Nanobody design against a Hamadaea winged helix-turn-helix transcriptional regulator

The target is a winged helix-turn-helix transcriptional regulator from Hamadaea, possibly a single domain of it.

Target sequence: MVSLSPMSTLAATREDLSAATVGETDADPSPRRPELELNVDARTATLLDAPIRFTRREFDLLLFLTQHAGICFTRLQLLRSVWGHEFSGERTVDVHVRRVRVKLAGFGPTVSTVHGFGYRLDDVDRVRIVHVR

Starting nanobody, numbered sequentially along the chain: QVQLQESGGGLVQAGGSLRLSCTTSGFTFSEAAHSWFRQAPGEEREFVGAISRKSGRPYYADSVKGRFTISRDNAKNTFYLQMNSLKTEDTAVYYCAALKYDPSIGNIIVYWGQGTQVTVSS

Here is the predicted structure of the unmutated complex.
């Protein structure tokens, strides 16, 4: 699979956002496509001004995958990175991925299954991480 | 029961215009975000445009920006897609959708219409 260059579009990191706006104005009010907003500080998610409620682990999982968009993680890696331990069954990851997918309802980024390996976040241009209320 | 019904589809020549309507019932119109999607044969459903719940801020896919306009009429519980300068690539079934937060479930519910065919001939 040809990567969509997730590093160049990687969640529009704060450095990328800053560099993209240097010398260019933020005066263009026309959003190009709807984005899922993940507010790290408030731990909220918003799509089209409608709140999406995630549990703590669903939010942590989605945030982690978004911060590492394009990178595939095994279920065990996700248990370690998101749950902080490895003794939960790997099915716990599958359940949370399914719940996140249902709540996104076909909008926002895609949590993709890489069969035989784990999960990866795709379509990172459909999600934006913000740090203030 | 929540219902969404598209209308206004049909056959139109390239360069022409068409206006789609989505009439809704069974929920508070102003509490939902409203969106249009389309699906051409053999392709996945594609986002076309949306209007946000509170601000009414519009969003468009790059492929339709400048040609399509989404709007709503709260008094008629209806939202619209005005399609100008139509191209053969715009041929698809167009679906309307409403995204409504349901506090009793604690989540968004997405309601879909049944779709209306738009065919753009050259």
């Amino acid at each position: 699979m040809v990567s969509l260059s997730p590093m160049s579009t990687l969640a529009a990191t704060r450095e990328d956002l800053s560099a993209a706006t240097v010398g260019e104005t933020d005066a263009d009010p026309s959003p190009r496509r709807p984005e899922l907003e993940l507010n790290v500080d408030a731990r909220t998610a918003t799509l089209l001004d409608a709140p999406i409620r995630f549990t703590r682990r669903e939010f942590d999982l989605l945030l982690f995958l978004t911060q590492h968009a394009g990178i595939c993680f095994t279920r065990l890696q996700l248990l370690r990175s998101v749950w902080g331990h490895e003794f939960s069954g790997e099915r716990t990851v599958d359940v949370h991925v399914r719940r996140v997918r249902v709540k996104l309802a076909g909008f926002g980024p895609t949590v993709s299954t890489v069969h035989g390996f784990g999960y990866r976040l795709d379509d990172v241009d459909r999600v934006r991480i913000v740090h203030v209320r | 029961q929540v219902q969404l019904q598209e209308s206004g589809g049909g056959l139109v020549q390239a360069g022409g215009s068409l206006r789609l309507s989505c009439t809704t019932s069974g929920f508070t119109f102003s509490e939902a975000a409203h969106s249009w999607f389309r699906q051409a044969p053999g392709e996945e459903r594609e986002f076309v445009g949306a209007i946000s719940r509170k601000s009414g801020r519009p969003y468009y896919a790059d492929s339709v920006k400048g040609r399509f306009t989404i709007s709503r009429d709260n008094a008629k519980n209806t939202f619209y897609l005005q399609m100008n300068s139509l191209k053969t690539e715009d041929t698809a079934v167009y679906y309307c959708a409403a995204l409504k937060y349901d506090p009793s479930i604690g989540n968004i519910i997405v309601y879909w219409g049944q779709g209306t065919q738009v065919t753009v001939s050259s």

All structures and outcomes here are computed, and none rests on a binding measurement.

The first mutant combines S35Y, R53V, S55R and V110I, and is predicted to bind worse than the starting nanobody, which remains the working design. Originally, binder S35 rests against target F107, and binder R53 hydrogen-bonds to the backbone of target L48 and D49, while binder S55 and V110 only graze the surface. The mutant cannot be placed reliably, so the cause is unclear.

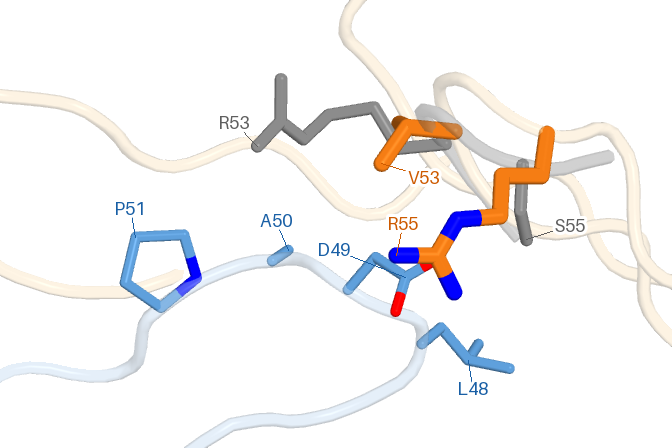
R53V and S55R near target L48, D49, A50 and P51, with old side chains in gray, new ones in orange and target residues in blue. Throughout, dashed lines are the polar contacts of just the one model drawn; the discussion ignores those that don't recur across predictions.

R53T, S55T, L99Y and Y101D together are disfavored by the calculation. In the working design's CDR3, L99 lies against target L47 and F107, and Y101 against target P51. A larger ring and a negative charge may suit these nonpolar partners poorly, but no dependable complex emerges to show it.

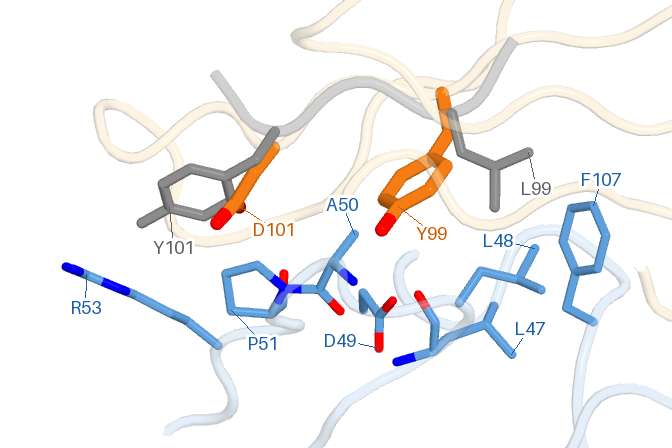
L99Y and Y101D overlaid on the earlier pose, with target L47, P51 and F107.

With S35Y, S52H, L99W and G106W, predicted affinity is lower. Binder S35 and L99 both meet target F107, S52 in CDR2 touches target L48 and hydrogen-bonds to D49, and binder G106 brushes target R53. Every replacement adds bulk, so crowding is plausible, although the mutant's placement is uncertain.

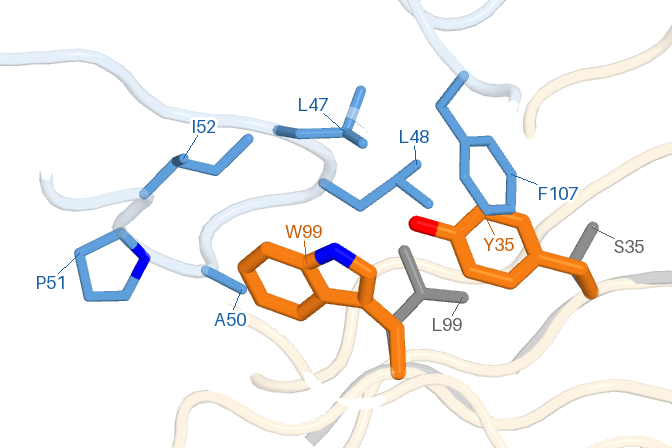
L99W and S35Y overlaid on the earlier pose, with target L47, L48 and F107.

N107D alone is predicted to bind worse. This CDR3 asparagine makes only glancing contact with target I52, R53 and K103. An aspartate might be expected to suit the two basic neighbors, yet the calculation finds no convincing pose, and the old contacts do not explain why.

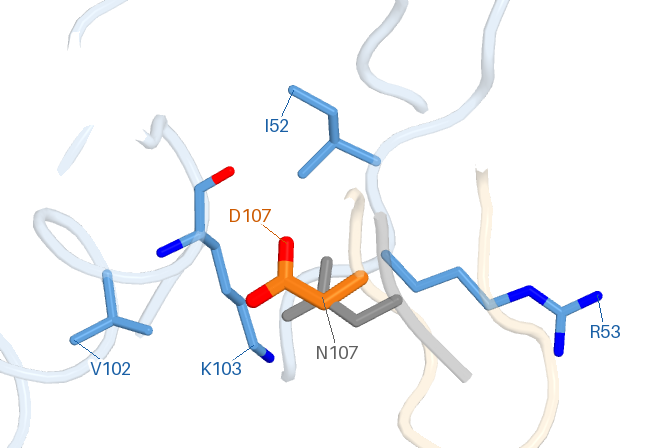
N107D overlaid on the earlier pose, with target I52, R53 and K103.

The calculation disfavors the combination of S52H, Y59W, L99N and G106A. Y59 in CDR2 normally lies against target R33, P34 and L48. The mutant enlarges both this residue and binder S52 near target L48, and puts a polar amide where binder L99 meets hydrophobic side chains. Any of these could hurt, and no trustworthy structure separates them.

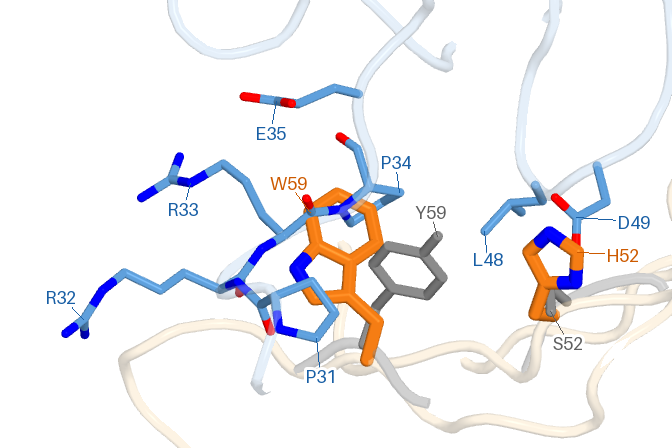
Y59W and S52H overlaid on the earlier pose, with target R33, P34, L48 and D49.

P58L with G106N is predicted to bind better and becomes the working design. In CDR2, L58 gives up the proline's faint contact with target P31, while in CDR3, N106 settles against target R53, which glycine hardly reaches. The nanobody shifts, bringing its F47 onto target R33 and its D62 onto target R32, and its S55 gains a backbone hydrogen bond to target D49. The benefit may come from the new side chain, the repositioning or both.

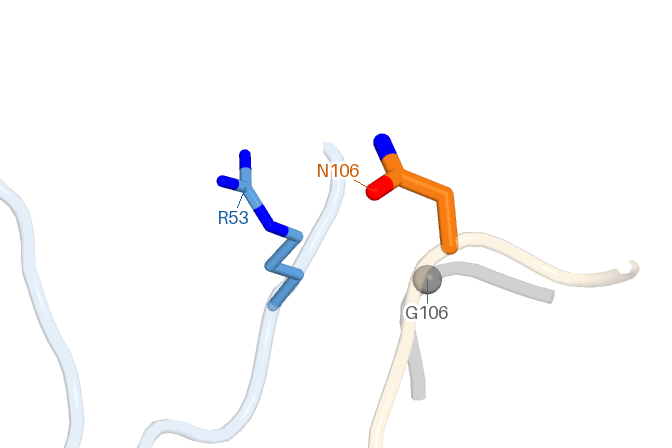
G106N beside target R53.

I108V raises predicted affinity and is carried forward. In the current pose, this CDR3 isoleucine contacts target A50, whereas valine, after another shift, contacts both A50 and I52. The shorter branched side chain probably lets the loop sit more snugly on this nonpolar patch.

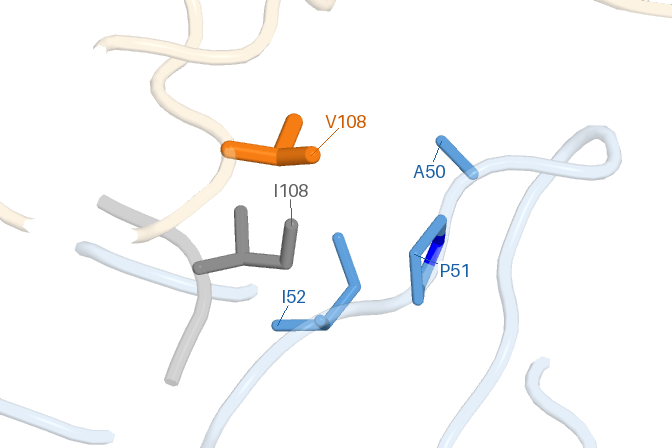
I108V with target A50, P51 and I52.

N107D, now made on the updated working design, is disfavored. The asparagine leans on target R53 and hydrogen-bonds to its backbone, and aspartate exchanges these contacts for a salt bridge to target K103. As the pose moves, binder K65 bonds to the backbone of target S30 and binder Y101 engages target P51 and R53, but binder V108 leaves target A50. The gains apparently fail to repay the losses.

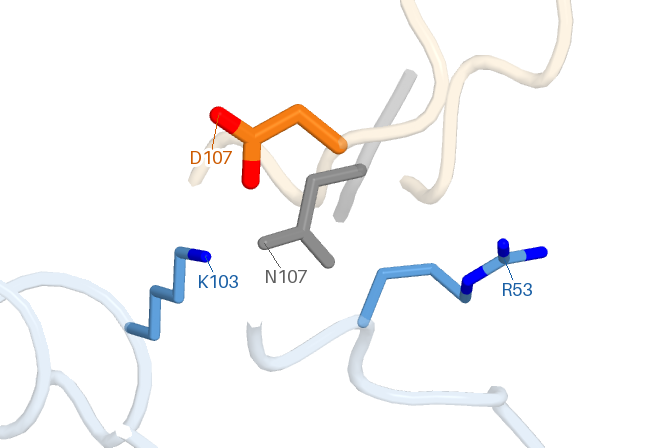
N107D with target R53 and K103, the old binder overlaid on the new pose.

R57L with Y59Q is predicted to bind much worse. Binder Y59 spans target P31, R33, P34 and L48, whereas glutamine touches and hydrogen-bonds to E35 only. Binder position 57 trades a marginal contact with target P31 for packing against R33. In the shifted pose, binder Y101 reaches target P51, but binder F47 loses target R33 and P34, and binder S52 loses target L48. Removing the broad aromatic surface is a likely cause, though it is not isolated here.

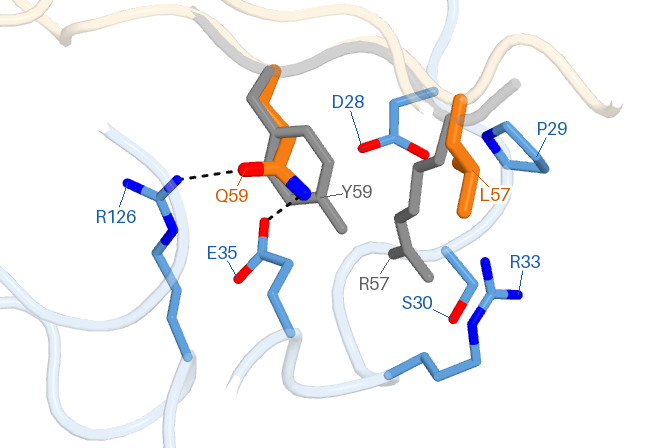
Y59Q and R57L with target S30, R33 and E35.

Predicted affinity is also far lower for Y59L with L99D, and no reliable binding mode is found. The pair removes the tyrosine ring and introduces a charge where binder L99 meets target L47, L48 and F107. Burying a carboxylate among hydrophobic side chains is generally costly, but either replacement could be responsible.

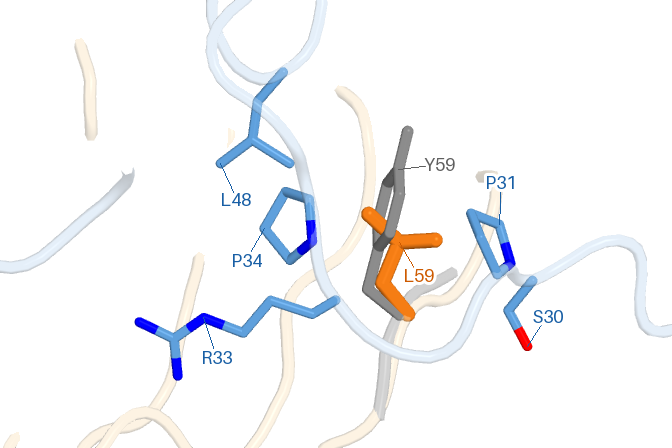
Y59L overlaid on the earlier pose, with target P31, R33, P34 and L48.

S52N with V108I is strongly disfavored. Binder N52 keeps the serine's contacts with target L48 and D49, including the hydrogen bond, while binder I108 keeps target I52 but loses A50. Undoing the favorable valine replacement probably contributes, although such modest contact changes do not explain the size of the drop.

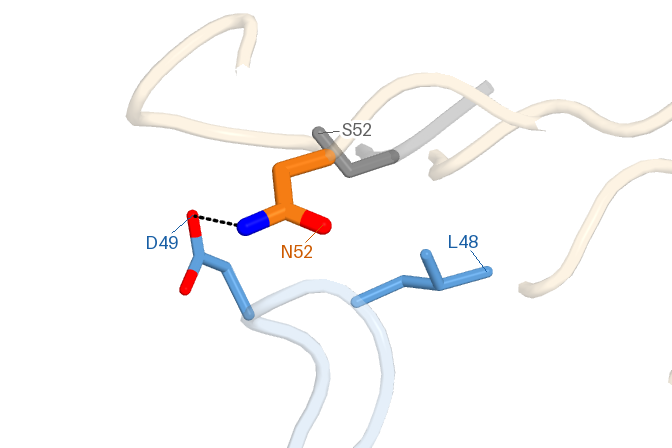
S52N beside target L48 and D49.

D102N with V110T is favored by the calculation, and both CDR3 replacements enter the working design. Binder position 102 has no persistent target contact before or after, and T110 touches target A105 more lightly than valine does. The pose shifts, but the contacts offer no clear reason for the gain.

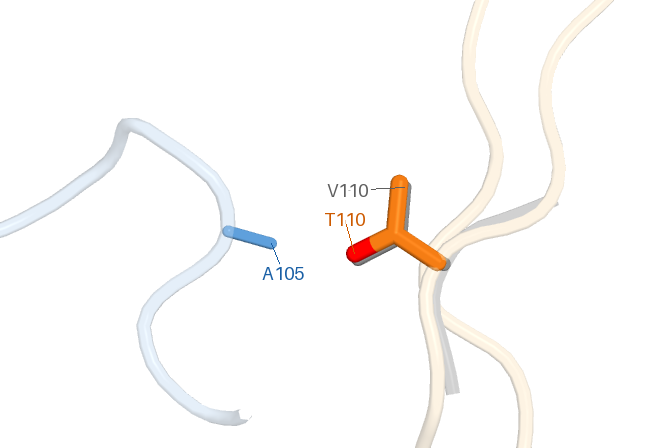
V110T beside target A105, the old binder overlaid on the new pose.

The mutant carrying S35T, L99F, Y101F and N102P is predicted to bind much worse. Binder S35 and L99 share target F107, while binder Y101 and N102 have no stable partner at this stage. Larger side chains may crowd the hydrophobic patch, or proline may distort CDR3, but the mutant's pose is too uncertain to tell.

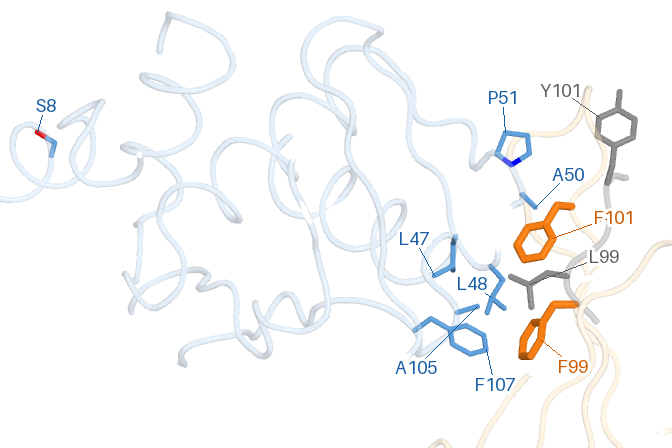
L99F and Y101F with target L47, L48, P51 and F107.

E31I, R53W, N107D and I109T together give higher predicted affinity, and all are kept. Binder D107 now forms the salt bridge to target K103 while retaining the asparagine's packing and hydrogen bond at target R53. Binder positions 31 and 109 make no lasting contact before or after, and W53 gives up the arginine's links to target L48 and D49. As the pose shifts, binder F47 moves from target R33 and P34 to E35, binder S52 leaves target L48, and binder R57 meets target R33 despite their like charges. Holding both basic partners may be why D107 is acceptable here, but no single replacement can take the credit.

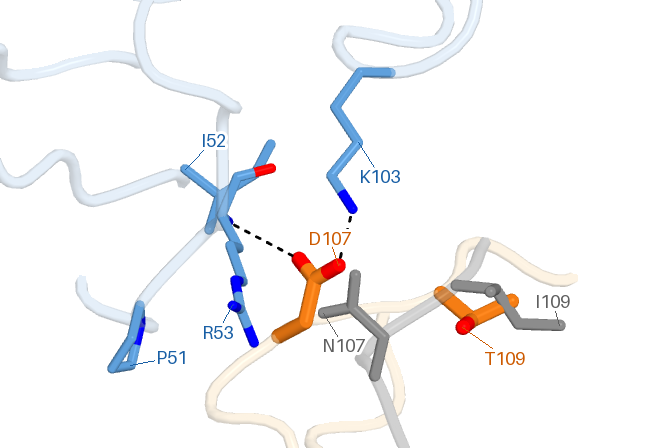
N107D and I109T with target P51, I52, R53 and K103.

N106L lowers predicted affinity sharply. Binder N106 now rests on target P51, whereas leucine lies against target R53. The pose changes, and neighboring binder D107 loses its salt bridge to target K103, which suggests that the asparagine helps position this part of CDR3.

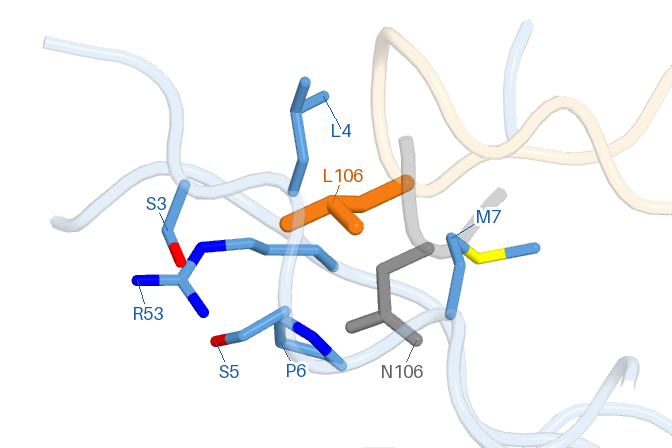
N106L with target R53 and the target segment from S3 to M7.

The calculation strongly disfavors S52N with T110L. Binder N52 still hydrogen-bonds to target D49 and adds a bond to the L48 backbone, and binder L110 contacts target A105 as threonine does. However, the shifted nanobody loses its S55 hydrogen bond and R57 packing at target D49, along with its D107 salt bridge to target K103. These indirect losses may outweigh the added bond.

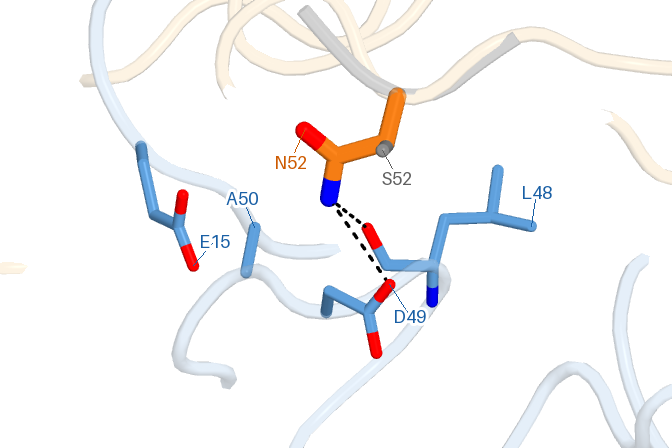
S52N with target L48, D49 and A50.

Y59L on its own is predicted to bind much worse. In the working design, the tyrosine covers target R33, P34, E35 and L48 and hydrogen-bonds to D49. With leucine, no credible complex is obtained. A smaller aliphatic side chain presumably replaces neither the ring's reach nor its hydroxyl.

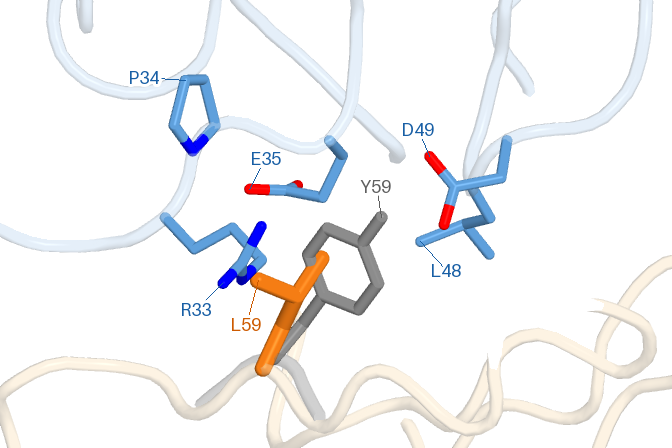
Y59L overlaid on the earlier pose, with target R33, P34, E35, L48 and D49.

T110W gives far lower predicted affinity. Tryptophan keeps the threonine's contact with target A105 and also reaches target F107. In the altered pose, however, binder L99 loses target L47 and F107, and binder K65 loses its bond to the backbone of target S30. The large ring seems to win its contact by displacing L99.

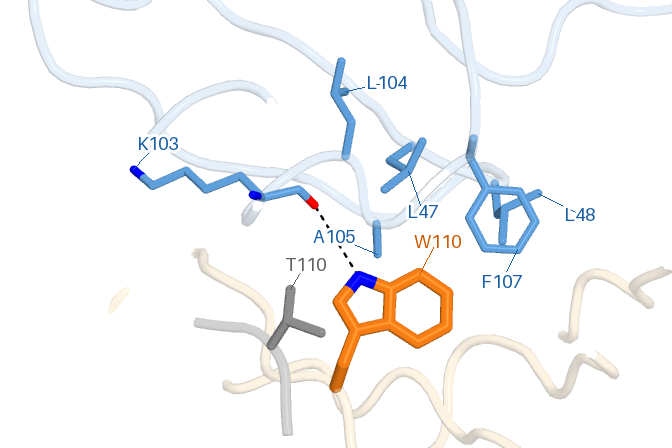
T110W with target L47, A105 and F107.

The best design overall carries E31I, R53W, P58L, D102N, G106N, N107D, I108V, I109T and V110T. It is predicted to bind far better than the starting nanobody, and its interface is modelled with confidence.

Final sequence: QVQLQESGGGLVQAGGSLRLSCTTSGFTFSIAAHSWFRQAPGEEREFVGAISWKSGRLYYADSVKGRFTISRDNAKNTFYLQMNSLKTEDTAVYYCAALKYNPSINDVTTYWGQGTQVTVSS

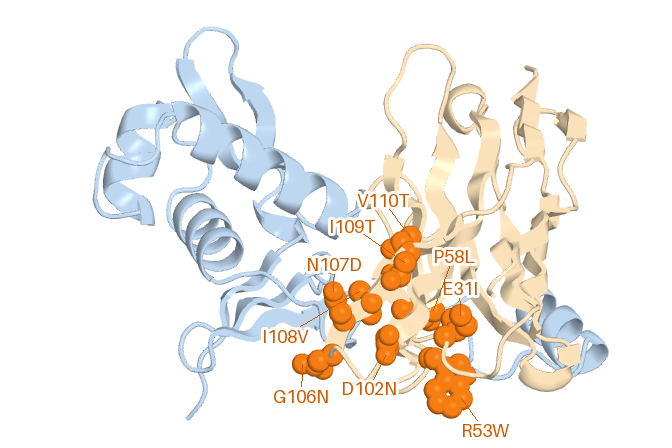
The whole final complex, with the target in pale blue, the binder in pale orange and side chains that differ from the start as orange spheres.

The predictions favor a binder that covers target L47, L48 and F107 with L99, supported by small residues at binder positions 33, 35 and 50 and by framework F37 and F47. They also favor tyrosine at binder position 59, bridging the target's R33 to E35 loop and its L48 and D49. Binder S52, S55 and R57 surround target D49 with hydrogen bonds and a salt bridge. Every mutant altering binder S35, S52, Y59 or L99 is disfavored, although only Y59 is tested alone.

Further along CDR3, the predictions favor modest side chains: N106 against target P51, V108 against target I52 and T110 beside target A105. Binder D107 is favored only in a combination where it holds both target R53 and K103. The replacements to avoid are leucine at binder position 59 or 106, isoleucine at 108 and tryptophan at 110, and a new contact deserves caution whenever it pulls established ones apart.